An arginine just after the catalytic RHG motif, where histidine phosphatases carry out their chemistry, gives this site its character: a fixed positive charge beside a surface rich in aromatic side chains. The target was a histidine phosphatase family protein from Eubacteriales, and the binder was a nanobody. Every structure and every binding outcome reported here was computed, not measured.

Target sequence: MNAKIHIIRHGRTFANEKSLYCGSTDIPLSESGAKEILDFKSKGVYPKAELFITSGMKRTIETLKLIYGDVDFITIKGLREYDFGDFEMQGYNELKDRPDYQEWITDEEGNVRCPGGESKNEFYKRVDQSIQKILKEIFKRDTGSAMVICHGGVIAVIMDRLFPNKRNFYEWQPKYGLGYTLEYSNGEFKGYKNIEPTSIEPTSEETTSKHENI

Starting nanobody sequence: QVQLVESVGGLVQPGDSLRLSCAASGPINFSFLLAWFRQVPGKEREFVSHIFDSGSTKYADSVEGRFTISRDSAKRTVYLQMNTLAPEDTAAYYCAAYIIIFFLDEGKPIETSWGQGTLVTVSS

Co-folded model of the target and the binder:
């Protein structure tokens, strides 16, 4: 069976604009985030698809509707963002001195839970299961293409697991409203293409000295 | 906080090589980005190189091909191998640590720590 699986990150929210953790907190797109999605749509960024899937969170559903209008879609709850528990709606500067936060961000084994939330290993497991659910829904419907709208952490895990040692894990996380097309054939993910406008490069002069090089 | 300690620099001749190391202590996670910067007195600090936990690297144009950044995750140490040194490489070299906040925004690095700096002098 051959399929193209398009997977994109939802548009910006107010939490994203303020650099706050936002996983289980169910908030809508910001006004600027919605405009950004519509701008990408006007530039022909988004492919057509036969099957539409979201995580069920407002920001993913709103992104879908802005791009494709009032289409039927399936919810796969395992595609929800990382549950940050007690860290939700707080930023790094607010959290950095908490011992429980330090324990979580330094956790190399992946078993430390955010208090009231989940661990990295729990998150990885449900994302893996969700990949199989996507394939099952495609097979069940005998379709050749799906559009999945979900979250930055989810996409990074999917890409890192499907294409190991290709990039740093952080580099897989797409910009808001962007993502990847996965090519599935003969029981395997064969490759991917970026879902993006023609090119987004930083200017070489003003922004490259300290921060863009990192 | 992560603390960073650079090795002792040195005085060398043009064409020589020198290896700097920077030992990191404190909490580290897989989102940690380690970097080298340098500063000529009276000028702004400039980027030299960085390395991700994955081993992915980047270099300033002025040092690419001559400098190599590497890391030893077990020892929590980053190295800068500087080959074919020239007088214009004379600077105070700083190790820096950045954290990429996993799941937070677009993953912009947040500067967390700097080393004390170490002087490298290439005689003219």
């Amino acid at each position: 069976m051959n399929a193209k699986i398009h997977i994109i990150r939802h548009g910006r929210t107010f939490a994203n604009e303020k650099s706050l953790y936002c996983g289980s907190t169910d908030i809508p797109l910001s006004e600027s985030g919605a405009k950004e999605i519509l701008d990408f749509k006007s530039k022909g960024v988004y492919p057509k698809a036969e099957l539409f899937i979201t995580s069920g969170m407002k920001r993913t559903i709103e992104t879908l509707k802005l791009i494709y209008g009032d289409v039927d879609f399936i919810t796969i709850k395992g595609l929800r963002e990382y549950d940050f528990g007690d860290f939700e709606m707080q930023g790094y500067n607010e959290l950095k001195d908490r011992p429980d936060y330090q324990e979580w961000i330094t956790d190399e084994e992946g078993n430390v839970r955010c208090p009231g939330g989940e661990s990295k290993n729990e998150f990885y497991k449900r994302v893996d299961q969700s990949i199989q659910k996507i394939l099952k829904e495609i097979f069940k419907r005998d379709t050749g293409s799906a559009m999945v709208i979900c979250h930055g952490g989810v996409i990074a895990v999917i890409m890192d697991r499907l294409f190991p040692n290709k990039r740093n894990f952080y580099e897989w996380q797409p910009k808001y409203g962007l993502g990847y097309t996965l090519e599935y054939s003969n029981g395997e993910f064969k490759g991917y293409k970026n879902i993006e406008p023609t090119s987004i490069e930083p200017t070489s002069e003003e922004t490259t000295s300290k921060h863009e090089n990192i | 906080q992560v603390q960073l300690v650079e090795s002792v620099g040195g005085l060398v001749q043009p064409g020589d090589s020198l290896r700097l190391s920077c030992a990191a202590s404190g909490p580290i996670n897989f989102s940690f980005l380690l970097a080298w910067f340098r500063q000529v007195p009276g000028k702004e600090r400039e980027f030299v190189s960085h390395i991700f936990d994955s081993g992915s690297t980047k270099y300033a144009d002025s040092v690419e091909g001559r400098f190599t950044i590497s890391r030893d995750s077990a020892k929590r140490t980053v190295y800068l191998q500087m080959n074919t040194l020239a007088p214009e490489d004379t600077a105070a070299y700083y190790c820096a640590a950045y954290i990429i906040i996993f799941f937070l925004d677009e993953g912009k690095p947040i500067e967390t720590s700097w080393g004390q700096g170490t002087l490298v002098t290439v005689s003219s």

Residues were numbered sequentially along each chain. In the starting model, binder E106 in CDR3 formed a salt bridge with that arginine, target R12. Binder F103, also in CDR3, sat among target Y82, F84, W104 and F123, while L104 packed against L20 and Y21. CDR1 reached the helical residues I105, T106 and K120. CDR2 met N168, Y170 and E171, and also N213 near the target's C-terminal end. Each variant below was compared with the baseline, meaning the best design up to that point.

## Trial 1: S54→D, Y98→F and L104→K

The variant with S54→D, Y98→F and L104→K was predicted to bind the target less avidly than the baseline, which was kept. In the baseline, S54 hydrogen-bonded to target N168, Y98 packed against I214, and L104 lay against L20 and Y21. The model settled on no reliable placement for the variant, so its new contacts could not be read. A charged lysine may have suited the hydrophobic surroundings of L104 poorly, but the three replacements were not separated.

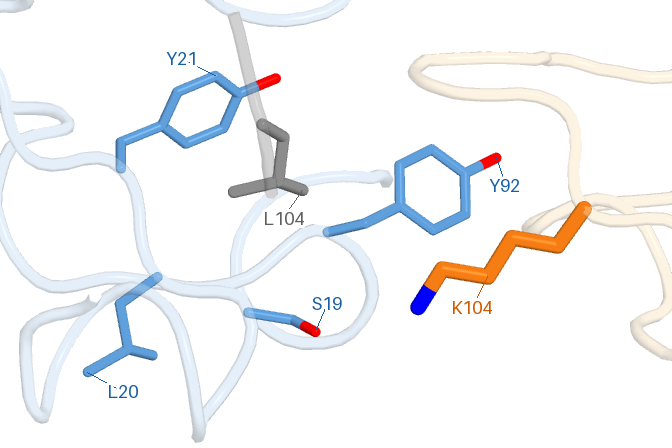
Binder L104→K, with the old side chain in gray, the new one in orange and target residues S19, L20, Y21 and Y92 in blue, the variant being laid onto the earlier design's pose. Throughout, dashed lines are the polar contacts of just the one model drawn; the text counts only contacts that most of the models share.

## Trial 2: H50→S, S54→E and L104→I

Note on H50→S, S54→E and L104→I: predicted binding stayed put, and the baseline was retained. In CDR2, H50 had only grazed target N213, and S50 only grazed I214. E54 preserved the hydrogen bond to N168. In CDR3, I104 still packed on L20 and Y21 and added S19 and Y92, while neighboring I101 lost Y21. Isoleucine and leucine are similar in size and hydrophobicity, which may be why this position tolerated the exchange.

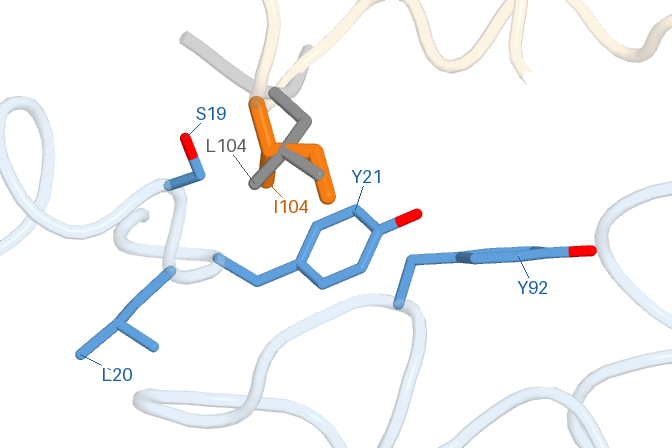
Binder L104→I beside target residues S19, L20, Y21 and Y92.

## Trial 3: N29→Y

N29→Y appeared beneficial to predicted binding, and the variant became the baseline. N29, in CDR1, had used its side chain to hydrogen-bond to the backbone of target I105 while packing on I105 and T106. Y29 lost that hydrogen bond but kept both packing contacts, and nearby I28 gained contact with E108. Because this was the only replacement, the gain belonged to it; tyrosine's larger aromatic surface may have more than repaid the lost hydrogen bond.

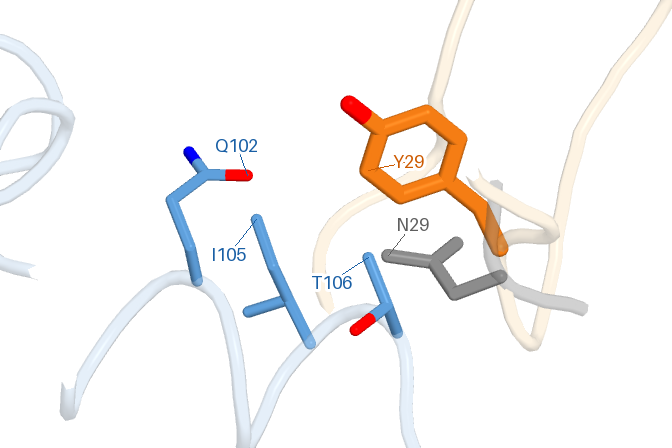
Binder N29→Y near target residues Q102, I105 and T106.

## Trial 4: F102→P and E106→L

The variant with F102→P and E106→L was predicted to bind more avidly than the baseline, and it was carried forward. In CDR3, F102 had packed on target K120 and F169. P102 instead packed on W104 and I105, and its backbone hydrogen-bonded to Y21. E106 gave up its salt bridge with R12 and its packing on Y176; L106 only brushed S19. The lost charge pairing made the improvement surprising. The new contacts at P102 may have compensated, but the two replacements were not tested apart.

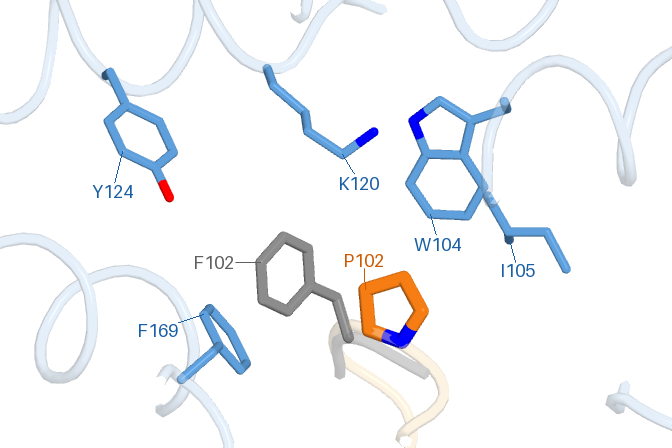
Binder F102→P with target residues W104, I105, K120, Y124 and F169.

## Trial 5: I100→L and I101→L

Note on I100→L and I101→L: predicted binding went up, and this variant became the baseline. Both CDR3 residues kept their partners, with L100 on target Y170 and L101 on Y92. The changes appeared next door: P102 gained F169 but lost W104, I105 and its backbone hydrogen bond to Y21, while F103 gained Y21. These mixed contacts did not clearly explain the gain, nor did they show which leucine mattered more.

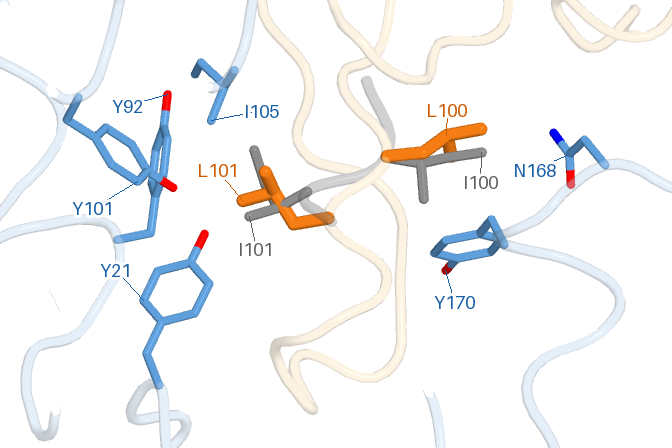
Binder I100→L and I101→L around target residues Y21, Y92, Y101, I105, N168 and Y170.

## Trial 6: F30→I

F30→I appeared strongly detrimental to predicted binding, and the baseline stood. F30, in CDR1, had packed on target I105 and K120 and formed a backbone-to-backbone hydrogen bond with I105. I30 merely grazed T106, and the whole binding pose moved. S54 gained a hydrogen bond to N168 and P102 gained I105 and K120, yet these did not rescue the prediction. As the only replacement, F30→I accounted for the drop; in that pose, losing the aromatic ring's surface was a plausible cause.

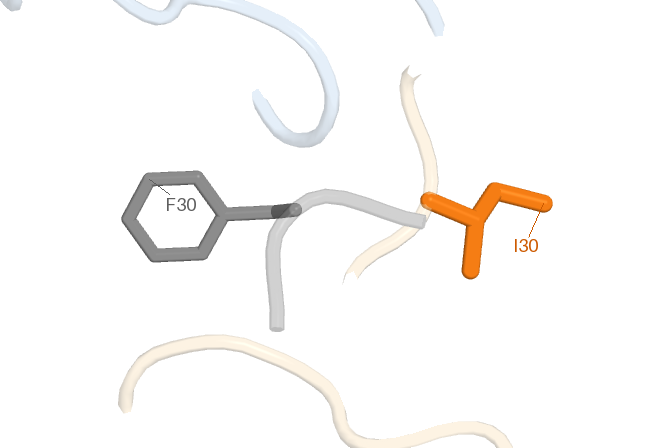
Binder F30→I, with the old binder laid onto the new pose and no target residue close enough to be drawn.

## Trial 7: G107→E, K108→D and P109→A

The variant with G107→E, K108→D and P109→A was predicted to bind more avidly than the baseline, and it was carried forward. These CDR3 positions had made little or no steady contact. E107 now formed salt bridges with target R12 and K210, and D108 paired with K210 and hydrogen-bonded to S19. The backbones of E107 and A109 both hydrogen-bonded to H211. The pose shifted, and Y29 and F30 lost packing in CDR1. Acidic side chains facing basic ones probably helped, although the three replacements arrived together.

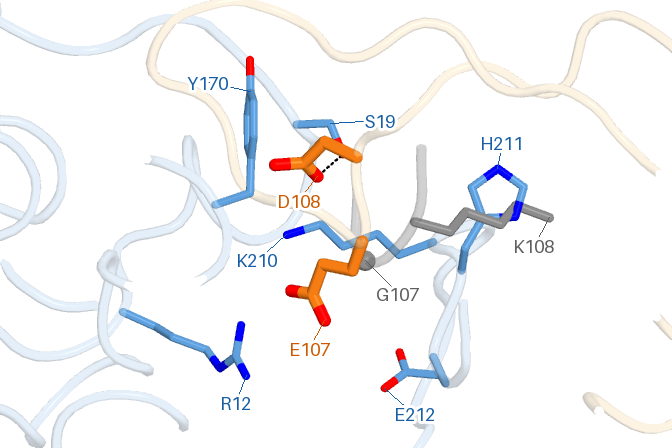
Binder G107→E and K108→D facing target residues R12, S19, Y170, K210, H211 and E212.

## Trial 8: F30→S, S54→D and I110→K

Note on F30→S, S54→D and I110→K: predicted binding stayed put, so the baseline remained. After the previous shift, F30 had no steady contact. S30 hydrogen-bonded to target K120 and the backbone of I105, and packed on T106 and D107. D54 kept the hydrogen bond to N168, and K110 still packed on Y92. Elsewhere, S56 lost its hydrogen bond to E171 and D105 lost one to Q173. The gains and losses may simply have offset one another.

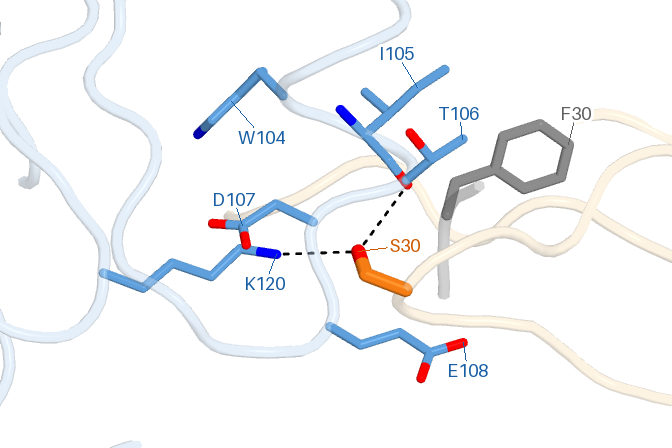
Binder F30→S with target residues W104, I105, T106, D107, E108 and K120, the old binder being laid onto the new pose.

## Trial 9: P102→W and F103→Y

P102→W with F103→Y appeared detrimental to predicted binding, and the baseline was kept. W102 held on to target W104 and exchanged I105 for K120. Y103 kept Y82, F84, F123 and F169 and gained G153, but lost W104 and K120. L101 also lost its backbone hydrogen bond to Y170. Tyrosine's added polarity may have been unwelcome in the largely aromatic pocket, though the effect could not be assigned to either replacement.

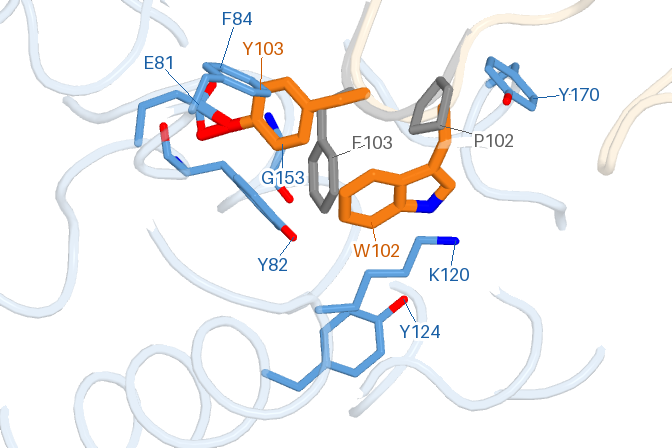
Binder P102→W and F103→Y among target residues E81, Y82, F84, K120, Y124, G153 and Y170.

## Trial 10: Y29→E, Y98→S and F103→M

The variant with Y29→E, Y98→S and F103→M was predicted to bind far less avidly than the baseline, which stayed in place. E29 packed on target T106, which Y29 had only grazed. M103 kept most of the pocket, including W104 and F123, but lost K120. The clearest loss was in CDR3, where Y98 had packed on H211 and I214 and S98 touched nothing steadily. Serine was probably too small to cover that surface, but the other two replacements may have contributed.

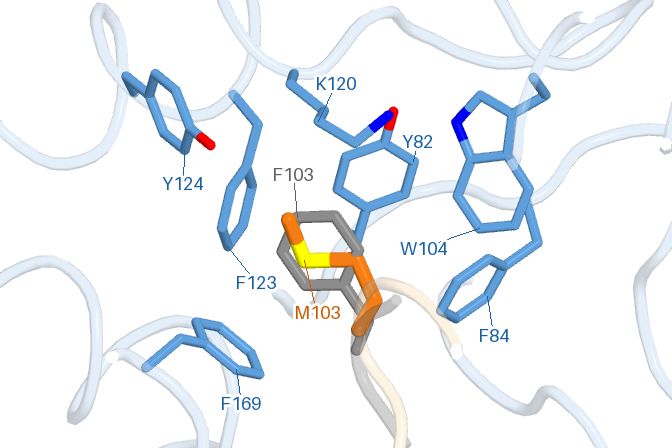
Binder F103→M in the pocket of target residues Y82, F84, W104, K120, F123, Y124 and F169.

## Trial 11: L100→K, L101→P and D105→S

Note on L100→K, L101→P and D105→S: predicted binding went down sharply, and the baseline was unchanged. L100 had packed on target Y170, and L101 on Y92 with a backbone hydrogen bond to Y170. D105 had formed a salt bridge with R9 and hydrogen bonds to Q173 and Y176. The variant yielded no trustworthy pose, so the replacement contacts were unknown. Serine carries no charge and could not have restored the pairing with R9, which may explain part of the fall.

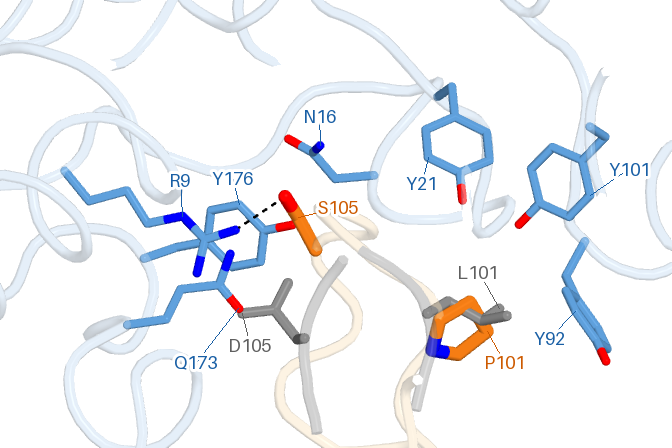
Binder L101→P and D105→S near target residues R9, N16, Y21, Y92, Y101, Q173 and Y176.

## Trial 12: H50→M, F103→Y and E107→I

H50→M, F103→Y and E107→I together appeared highly detrimental to predicted binding, and the baseline was retained. M50 still packed on target I214 but lost the hydrogen bond to its backbone. Y103 lost only K120 from its pocket. I107 packed on K210 without the salt bridges to R12 and K210 or the backbone hydrogen bond with H211. An uncharged side chain between two basic residues was a likely contributor, not an isolated cause.

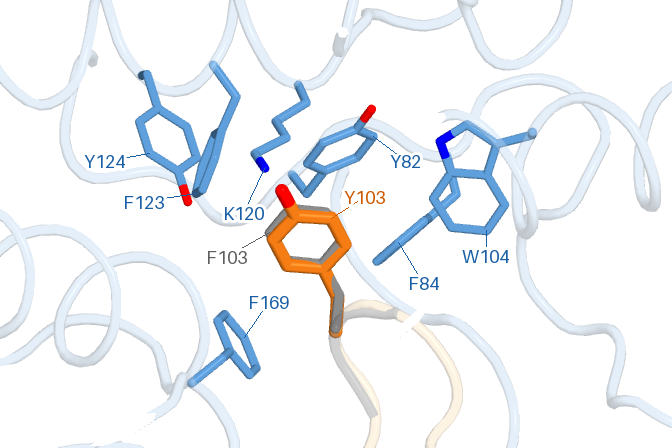
Binder F103→Y with target residues Y82, F84, W104, K120, F123, Y124 and F169.

## Trial 13: Y29→W and Y98→N

The variant with Y29→W and Y98→N was predicted to bind far less avidly than the baseline, which was kept. W29 packed on target I105 and T106, more than Y29 had managed. N98 kept I214 but lost H211. The pose moved, F47 in the framework lost N213 and I214, and F52 lost N168. Asparagine's smaller, non-aromatic side chain may have anchored the C-terminal end less well, though W29 could also have played a part.

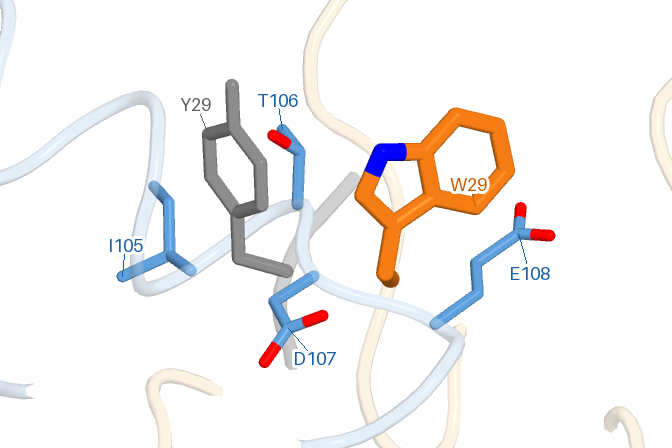
Binder Y29→W near target residues I105, T106, D107 and E108, the old binder being laid onto the new pose.

## Trial 14: P102→F, I110→F and E111→M

Note on P102→F, I110→F and E111→M: predicted binding went down sharply, and the baseline stood. P102 had packed on target W104 and I105, I110 on Y92, and E111 had just grazed H211. No dependable pose emerged for the variant, so the contacts could not explain the loss or divide it among the three replacements.

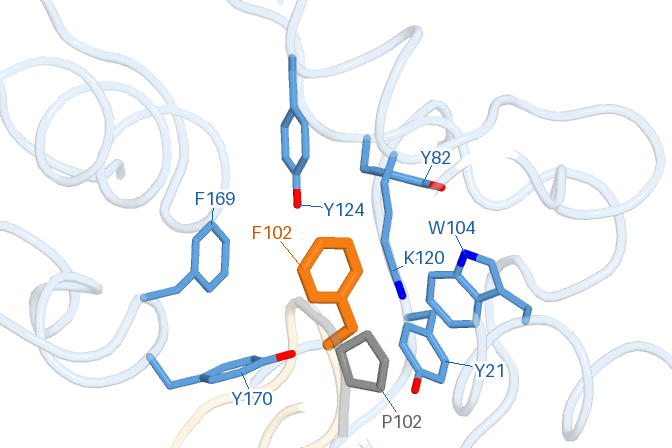
Binder P102→F around target residues Y21, Y82, W104, K120, Y124, F169 and Y170.

## Trial 15: F52→L, S54→T and D108→K

F52→L, S54→T and D108→K together appeared highly detrimental to predicted binding, and the baseline was unchanged. L52 only grazed target N168, where F52 had packed on N168, Y170 and E171. T54 kept its hydrogen bond to N168. K108 still hydrogen-bonded to S19 but lost the salt bridge with K210. Placing a positive charge near K210 was probably unfavorable, although the shrunken contact at position 52 may have mattered too.

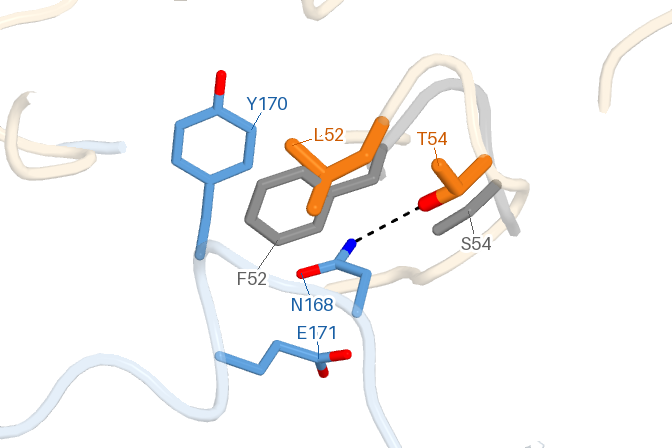
Binder F52→L and S54→T beside target residues N168, Y170 and E171.

## Overall best design

The best design was the variant from Trial 7, predicted to bind far more avidly than the starting nanobody. It combined N29→Y, I100→L, I101→L, F102→P, E106→L, G107→E, K108→D and P109→A. Its modelled interface was confident, which is not evidence of real binding.

Final nanobody sequence: QVQLVESVGGLVQPGDSLRLSCAASGPIYFSFLLAWFRQVPGKEREFVSHIFDSGSTKYADSVEGRFTISRDSAKRTVYLQMNTLAPEDTAAYYCAAYILLPFLDLEDAIETSWGQGTLVTVSS

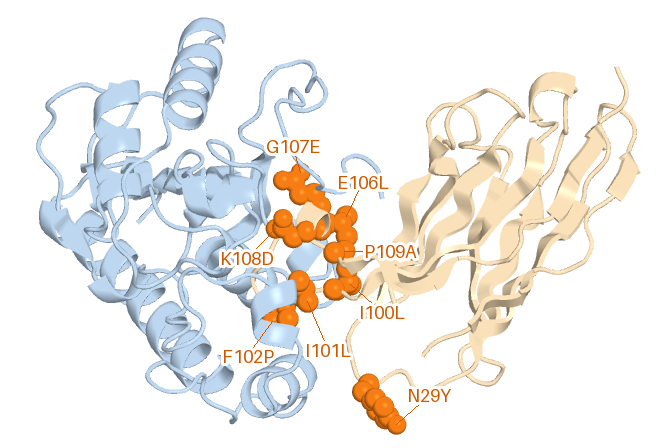
The whole final complex, with the target in pale blue, the binder in pale orange and the side chains that differ from the start as orange spheres.

## What this target wants from a binder

The predictions favored a CDR3 that joined a hydrophobic core to an acidic edge. At the core, phenylalanine at 103 filled the pocket around target Y82, F84, W104 and F123; tyrosine and methionine appeared there only in weaker variants, always with other replacements. Leucines at 100 and 101 suited Y170 and Y92, and leucine or isoleucine served at 104. Proline at 102 was part of an improvement, while tryptophan and phenylalanine there accompanied losses.

At the edge, the predictions favored acids at 105, 107 and 108, facing R9, R12 and K210. Variants that lost one of these charges fared far worse, though never through that change alone. An acid at 106 proved dispensable.

Around the core, tyrosine at 98 and phenylalanine at 52 appeared worth keeping, with the same caution about combined replacements. Position 54 needed a side chain able to hydrogen-bond to N168. In CDR1, tyrosine at 29 helped on its own. Isoleucine at 30 hurt on its own, yet serine was tolerated there after the pose had shifted, so that lesson depends on the pose. Above all, the predictions advised against positive charge near K210 and against small or polar substitutes where aromatic side chains cover the surface.